The binder covers a largely nonpolar surface on a bacterial Pleckstrin homology domain-containing protein from Lactococcus. This surface runs from a helix bearing isoleucine and tryptophan, across loops that present phenylalanine and leucines, to an edge rich in lysine.

Target sequence: MNLLTIEKDRLIIEPKGLDKIWSFTNKIEIPFKNIISVSIDKKITNERKGIRLLGLATFSKWSGTFISKKEKNFWNVTRTETPIVIALRNEKFKRLIIGVANAEEWAIKLNRLVTH

Starting sequence of the 94-residue helical minibinder: SELEEALDKISKKQDKANEAYENGGSFDDYLYSVKKILAAMNEELDFDNEYVKKALKIAKKLIKSPNASEETIMKLMQSFVDHLADALIEELEQ

In silico complex, binder last:
């Protein structure tokens, strides 16, 4: 589970509790200009995550950095959470796959803020 | 590949440290376990790759920093992971 906040022109993603430890991540800061899209994909947890670079991977939970198709992706989600998928440009991660409270509201809010 | 196998081995060793911390271990004990994994991995990550060399330099800094703040440790671990990611991506592009 992750806490999302908006500060000025950027999105702050904060893994909650022990997820910070599993992922070695206190927070991720993304300028809105670097967000390509925000979507909800309830079946994304069935996608192959690739090679784990430390972190946690179980049947039902993924937390940390994973390499798939030569791309660096950040996962912090359980199988029971509603995952939000944030596609990025000009960032070290190509995608953030994260569980958040009120994911549908956040997807609508963020898509309105992303300049096109 | 040898790099992928080494990364899997490191990740599996972290699973044991994660489990101990989840079962009531202290953060200091967790960090000690991570530092021991990094120290043992010097032989596992001995590759002629500039990104691996950068990652090992960070690992050595972590091992020698007994009083570093949690924030500093997390930033160094992120950088360590980022360099290993770059090494693996470079290998896959070949």
């Amino acid at each position: 589970m992750n806490l999302l906040t908006i500060e000025k022109d950027r999105l702050i993603i904060e893994p909650k509790g022990l997820d910070k430890i599993w992922s070695f991540t206190n927070k991720i800061e993304i300028p809105f200009k670097n967000i390509i899209s925000v979507s909800i994909d309830k079946k994304i947890t069935n996608e192959r995550k690739g090679i784990r670079l430390l972190g946690l991977a179980t049947f039902s939970k993924w937390s940390g950095t994973f390499i798939s198709k030569k791309e660096k992706n950040f996962w912090n989600v359980t199988r029971t959470e509603t995952p939000i998928v944030i596609a990025l440009r000009n960032e070290k991660f190509k995608r953030l796959i994260i569980g958040v409270a009120n994911a549908e509201e956040w997807a609508i809010k963020l898509n309105r803020l992303v300049t096109h | 590949s040898e790099l992928e196998e080494a990364l899997d081995k490191i990740s599996k060793k972290q699973d044991k440290a994660n489990e101990a911390y989840e079962n009531g271990g202290s953060f200091d004990d967790y960090l000690y376990s991570v530092k021991k994994i990094l120290a043992a991995m010097n032989e596992e990550l001995d590759f002629d790759n500039e990104y691996v060399k950068k990652a090992l330099k960070i690992a050595k800094k972590l091992i020698k920093s007994p009083n570093a703040s949690e924030e500093t440790i997390m930033k160094l671990m992120q950088s360590f992971v980022d360099h290993l990611a770059d090494a693996l991506i470079e290998e896959l592009e070949q």

All structures and binding outcomes here are computed predictions, not experimental measurements.

Binder helices 1 and 4 supply most of the interface, meeting target Ile21, Trp22, Phe24 and the loop from Ile51 to Gly55. Acidic binder residues pair with target Arg52, Lys72 and Lys92. Each design is compared with its parent sequence, the best one so far, and every swap is in the binder.

The first design swaps Leu84 to Tyr and Leu88 to Arg, and its predicted hold on the target is far weaker. In the parent sequence, Leu84 grazes target Leu53, while Leu88 rests against target Ile51 and Ile67. The variant cannot be placed reliably. A charge at this nonpolar patch may be responsible, as may the bulk of tyrosine. Neither swap is kept.

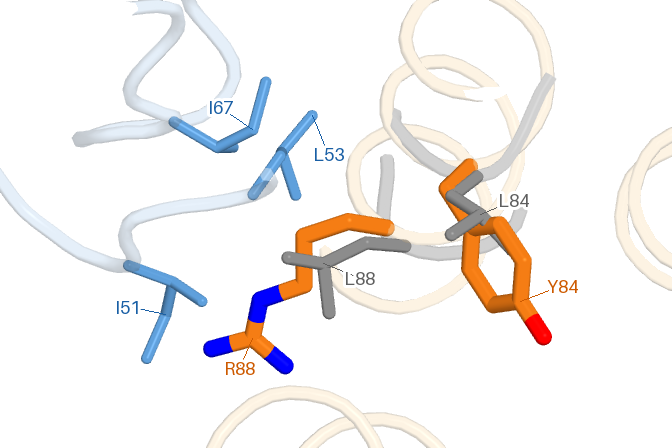
Leu88 to Arg and Leu84 to Tyr near target Ile51, Leu53 and Ile67, with old side chains gray, new ones orange and target residues blue. Throughout, dashed lines are the polar contacts of just the one model drawn; only those that persist from model to model count as bonds in the text.

Met74 to Val with Glu93 to Lys, set against the parent sequence, is predicted to bind far tighter. On helix 4, Val74 retains methionine's contacts with target Ile21, Phe24 and Asn26 and adds Thr25. Lys93 lies against target Lys70, which glutamate only brushed. Binder Glu70 now reaches target Ile21, and binder Glu71 gains a backbone hydrogen bond with target Asn26. The shorter valine may let the helix settle closer, although neither swap is tested alone. Both carry forward.

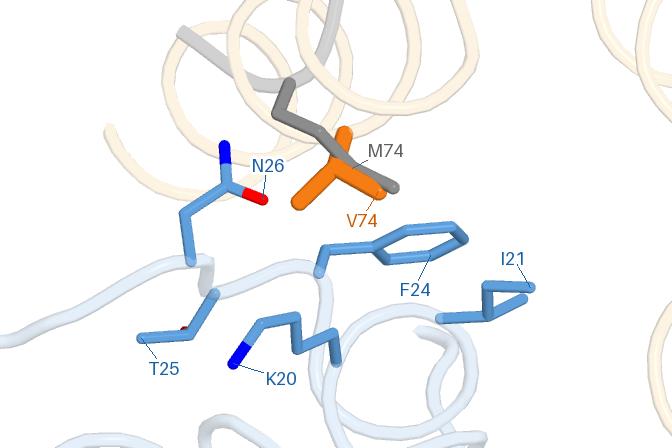
Met74 to Val among target Lys20, Ile21, Phe24, Thr25 and Asn26.

Gln14 to Met with Asn18 to Lys counts as a large gain in predicted binding. On helix 1, Met14 keeps glutamine's contact with target Phe24 but gives up those with Leu54 and Gly55. Lys18, like asparagine, touches target Trp22 and hydrogen bonds to the Gly55 backbone, and it adds a bond to the backbone of target Leu54. Binder Gln78 and Val81 also gain packing against target Phe24. Together these changes may outweigh the repulsion between Lys18 and nearby target Arg52. This design becomes the parent sequence.

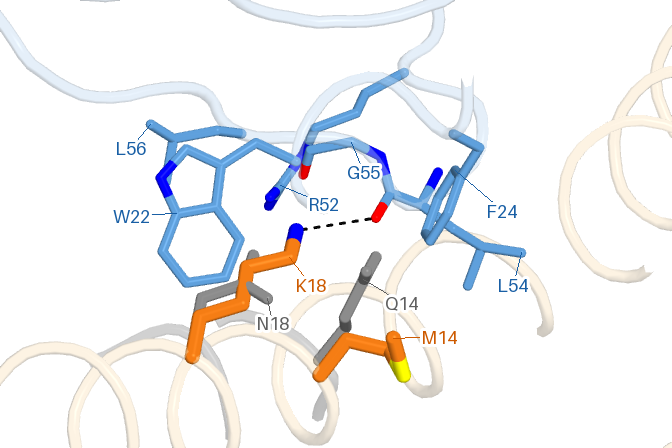
Asn18 to Lys and Gln14 to Met beside target Trp22, Phe24, Arg52, Leu54 and Gly55.

Relative to the new parent sequence, Gln78 to Ala with Leu88 to Gln makes a far poorer predicted binder. Gln78 had leaned on target Phe24, and Leu88 on target Ile51 and Ile67, but the variant has no dependable pose. This second loss involving a polar replacement for Leu88 suggests that the isoleucines need a nonpolar partner, though shortening Gln78 may contribute. Both swaps are dropped.

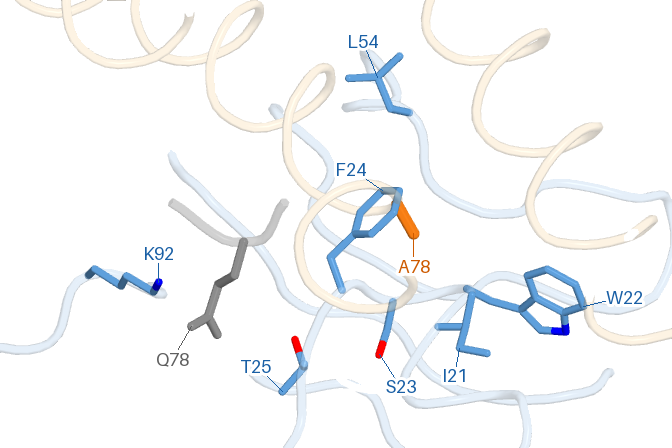
Gln78 to Ala, overlaid on the parent sequence's pose, near target Phe24, Thr25 and Lys92.

In the design with Ser11 to Asn and Glu22 to Gly, the modelled hold on the target is about unchanged. Asn11 hydrogen bonds to the backbone of target Arg52 and Leu54, which serine scarcely reaches in the parent sequence. Gly22 loses most of glutamate's contact with target Trp22. The effects may cancel or both be small, and the parent sequence stays.

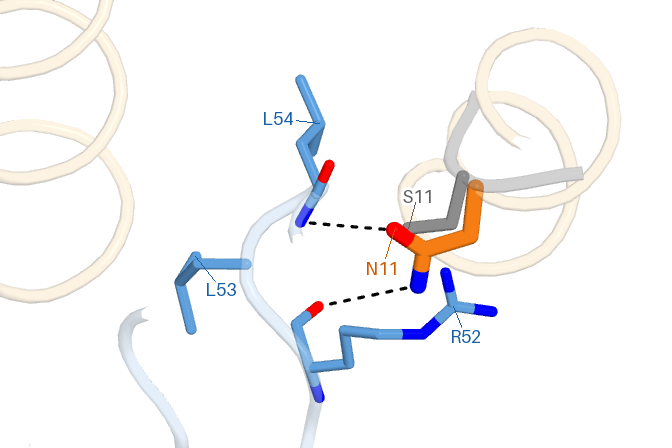
Ser11 to Asn beside target Arg52, Leu53 and Leu54.

Pairing Ser11 to Asn with Glu71 to Lys gives about the same predicted binding as the parent sequence. Asn11 forms the same bonds again, so they appear to add little. Lys71 preserves the backbone hydrogen bond with target Asn26, which plausibly does not depend on side-chain charge. Neither swap is adopted.

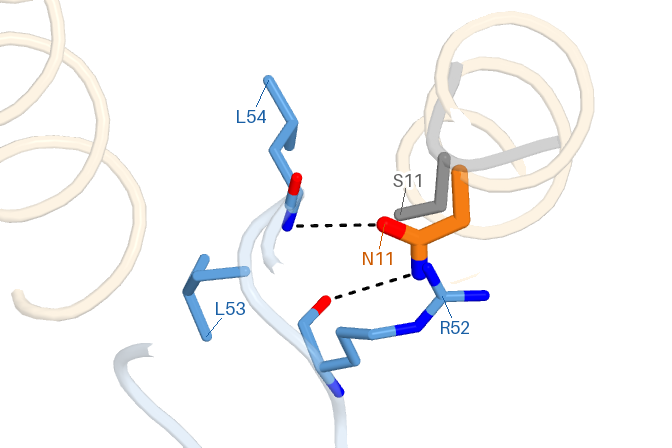
Ser11 to Asn against the target loop from Arg52 to Leu54.

Tyr30 to Phe with Val81 to Ile rates as neutral for predicted binding and is not retained. Without the hydroxyl, the helix 2 ring stays on target Ile21 but trades Trp22 for Phe24. Ile81 keeps valine's contacts with target Phe24, Leu53 and Leu54 and extends to Thr65. Both swaps preserve nonpolar packing, which may explain the tolerance.

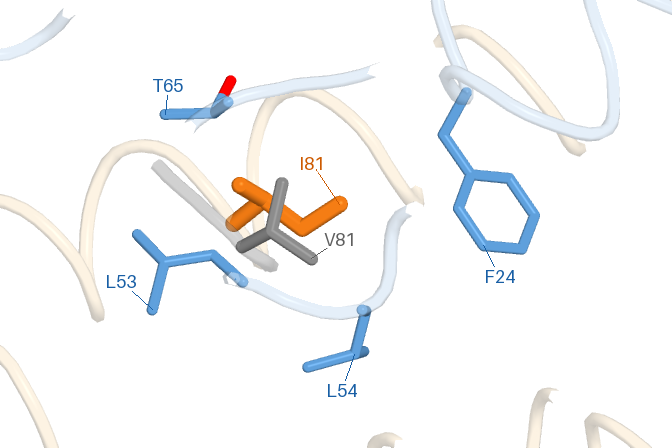
Val81 to Ile among target Phe24, Leu53, Leu54 and Thr65.

Compared with the parent sequence, Asp15 to Glu with Gln78 to Leu yields a poorer predicted binder. Glu15 maintains the salt bridge with target Arg52, and Leu78 still meets target Phe24. Elsewhere, binder Leu7 loses target Leu53 and binder Val74 loses target Lys20. These modest changes do not clearly explain the decline, and the design is set aside.

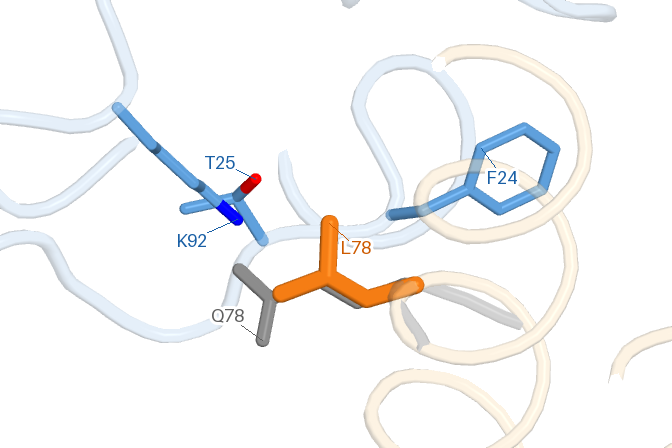
Gln78 to Leu near target Phe24, Thr25 and Lys92.

With Tyr21 to Phe and Ala85 to Asp, the binder's computed hold is far weaker. In the parent sequence, Tyr21 covers target Leu18, Ile21 and Trp22, and Ala85 fits against target Leu53 and Lys72. No reliable placement emerges for the variant, which is discarded. Burying a carboxylate beside a leucine could be costly even with a lysine nearby, but the missing tyrosine hydroxyl cannot be excluded.

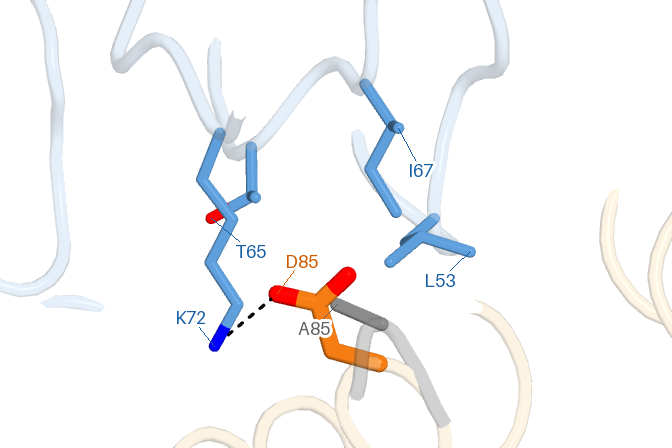
Ala85 to Asp among target Leu53, Thr65, Ile67 and Lys72.

The design carrying Ile10 to Met and Gln78 to Arg is expected to bind much like the parent sequence, which remains in place. Met10 takes over the contact with target Leu54. Arg78 still lies on target Phe24, despite approaching the like charge of target Lys92. Its long stem and polar tip may make it a reasonable substitute for glutamine.

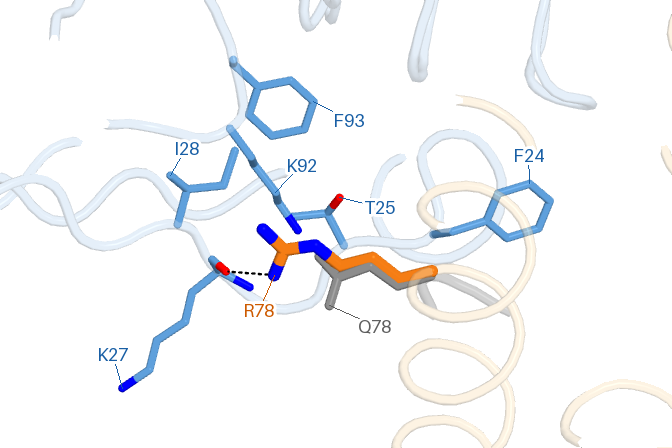
Gln78 to Arg near target Phe24, Thr25 and Lys92.

Leu7 to Ile with Ile89 to Val is neutral for modelled binding and is not carried forward. Ile7 meets target Leu53 as leucine does. The smaller Val89 holds target Ile67 and Lys72 but releases Lys70 and Glu71, suggesting that those last contacts matter little.

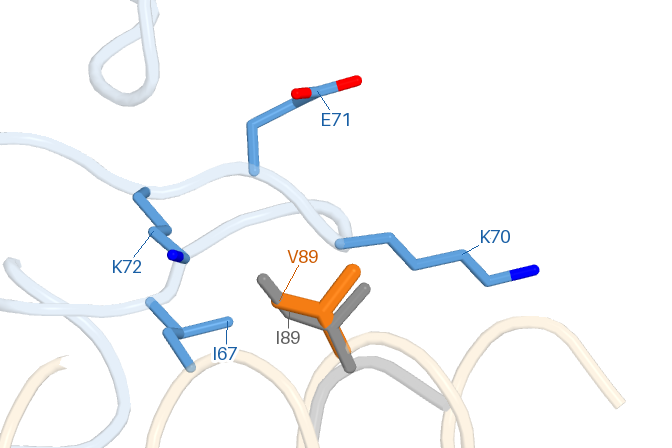
Ile89 to Val beside target Ile67, Lys70, Glu71 and Lys72.

Relative to the parent sequence, Asp82 to Glu with Asp86 to Ala makes an equivalent predicted binder. Glu82 preserves the salt bridge with target Lys92, whereas Ala86 gives up the one with target Lys72. Salt bridges open to water often contribute little, which may apply here. The parent sequence is unchanged.

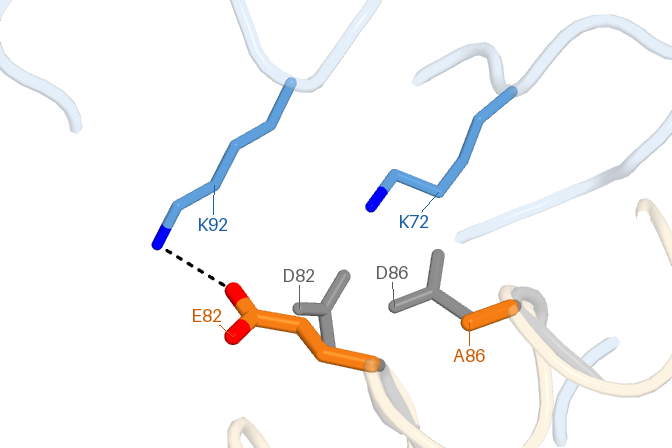
Asp82 to Glu and Asp86 to Ala opposite target Lys72 and Lys92.

In the design with Ile89 to Val and Lys93 to His, the predicted hold is essentially the same. Val89 again withdraws from target Lys70 and Glu71, while His93 settles against that lysine, which Lys93 only skims in the current parent sequence. This end of helix 4 seems permissive, and neither swap is kept.

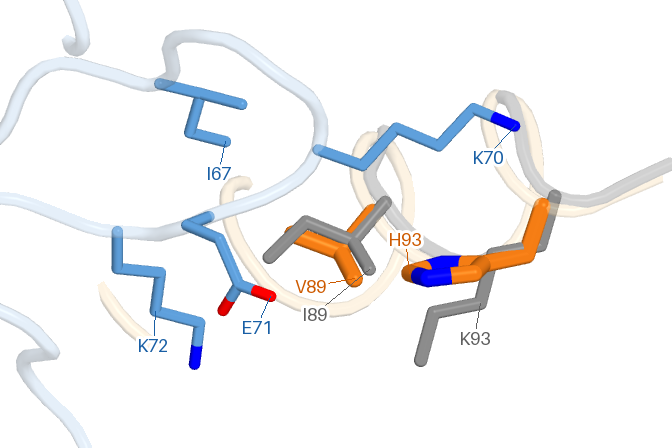
Ile89 to Val and Lys93 to His near target Ile67, Lys70, Glu71 and Lys72.

Ile10 to Leu with Met77 to Tyr, set against the parent sequence, is predicted to bind far more weakly. Leu10 nearly loses isoleucine's contact with target Leu54. Tyr77 stays on target Phe24, but binder Val74 separates from target Lys20 and Ile21, and binder Leu7 from target Leu53. A rigid ring replacing flexible methionine may disturb the fit, as may the altered branching at position 10. Both swaps are dropped.

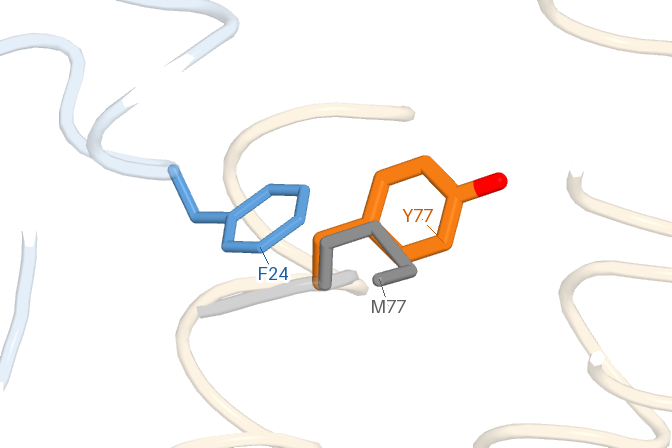
Met77 to Tyr beside target Phe24.

Asp82 to Ser with Ala85 to Gly counts as neutral for computed binding, so the parent sequence stands. Ser82 exchanges the salt bridge with target Lys92 for hydrogen bonds to target Lys72. Gly85 only grazes target Leu53 and Lys72, where alanine sat more snugly. Position 85 thus appears to accept losing its side chain more readily than gaining a larger, charged one.

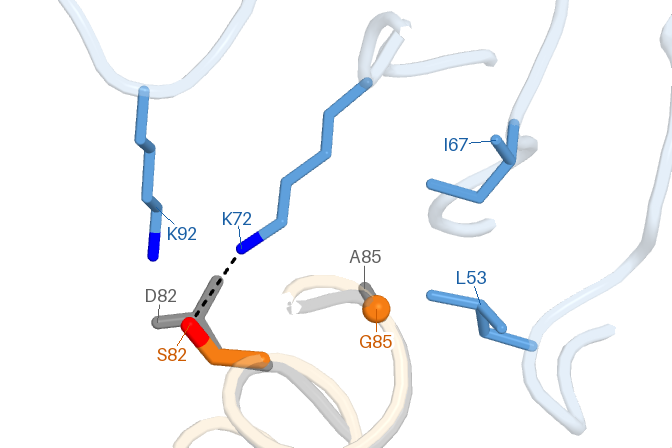
Ala85 to Gly and Asp82 to Ser near target Leu53, Ile67, Lys72 and Lys92.

Compared with the parent sequence, Asp82 to Glu with Asp86 to Ser gives a binder of similar predicted strength, and it is not adopted. Glu82 again pairs with target Lys92, and Ser86 makes no lasting target contact. The lost salt bridge with target Lys72 once more appears dispensable.

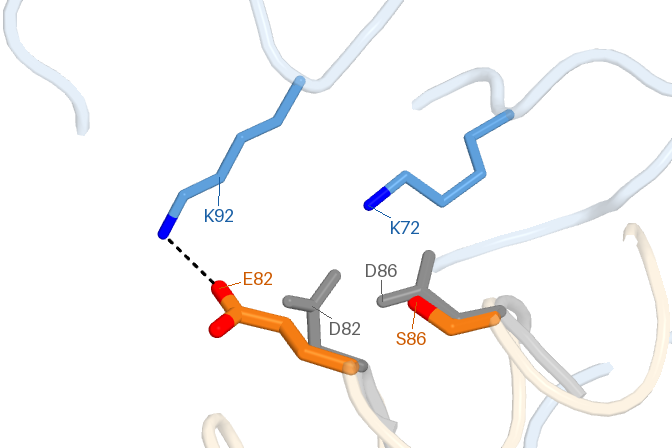
Asp82 to Glu and Asp86 to Ser opposite target Lys72 and Lys92.

The best design overall is the third, which combines Gln14 to Met, Asn18 to Lys, Met74 to Val and Glu93 to Lys. Its interface is modelled with confidence, and it is predicted to bind far better than the start.

Final sequence: SELEEALDKISKKMDKAKEAYENGGSFDDYLYSVKKILAAMNEELDFDNEYVKKALKIAKKLIKSPNASEETIVKLMQSFVDHLADALIEELKQ

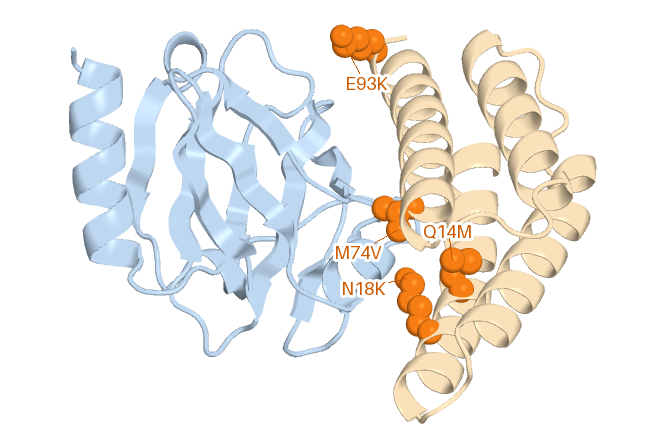
The final complex, with the target pale blue, the binder pale orange and side chains that differ from the start as orange spheres.

The predictions favor close nonpolar packing over target Ile21, Trp22, Phe24, Leu53 and Leu54, supplied by aromatic residues at binder positions 21 and 30 and aliphatic ones at 7, 10, 77 and 81. The gains come in pairs: compact Val74 with Lys93, and nonpolar Met14 with Lys18, whose long side chain suits bonding to the target's loop backbone. The predictions also favor leucine at 88 against target Ile51 and Ile67, a small residue at 85, and glutamine or arginine at 78. Binder positions 82, 86, 89 and 93, facing the target's lysines, tolerate the swaps tried without benefit. The changes to avoid, each inferred from paired swaps, are polar or charged residues at 88, aspartate at 85, and bulky tyrosine at 77 or 84.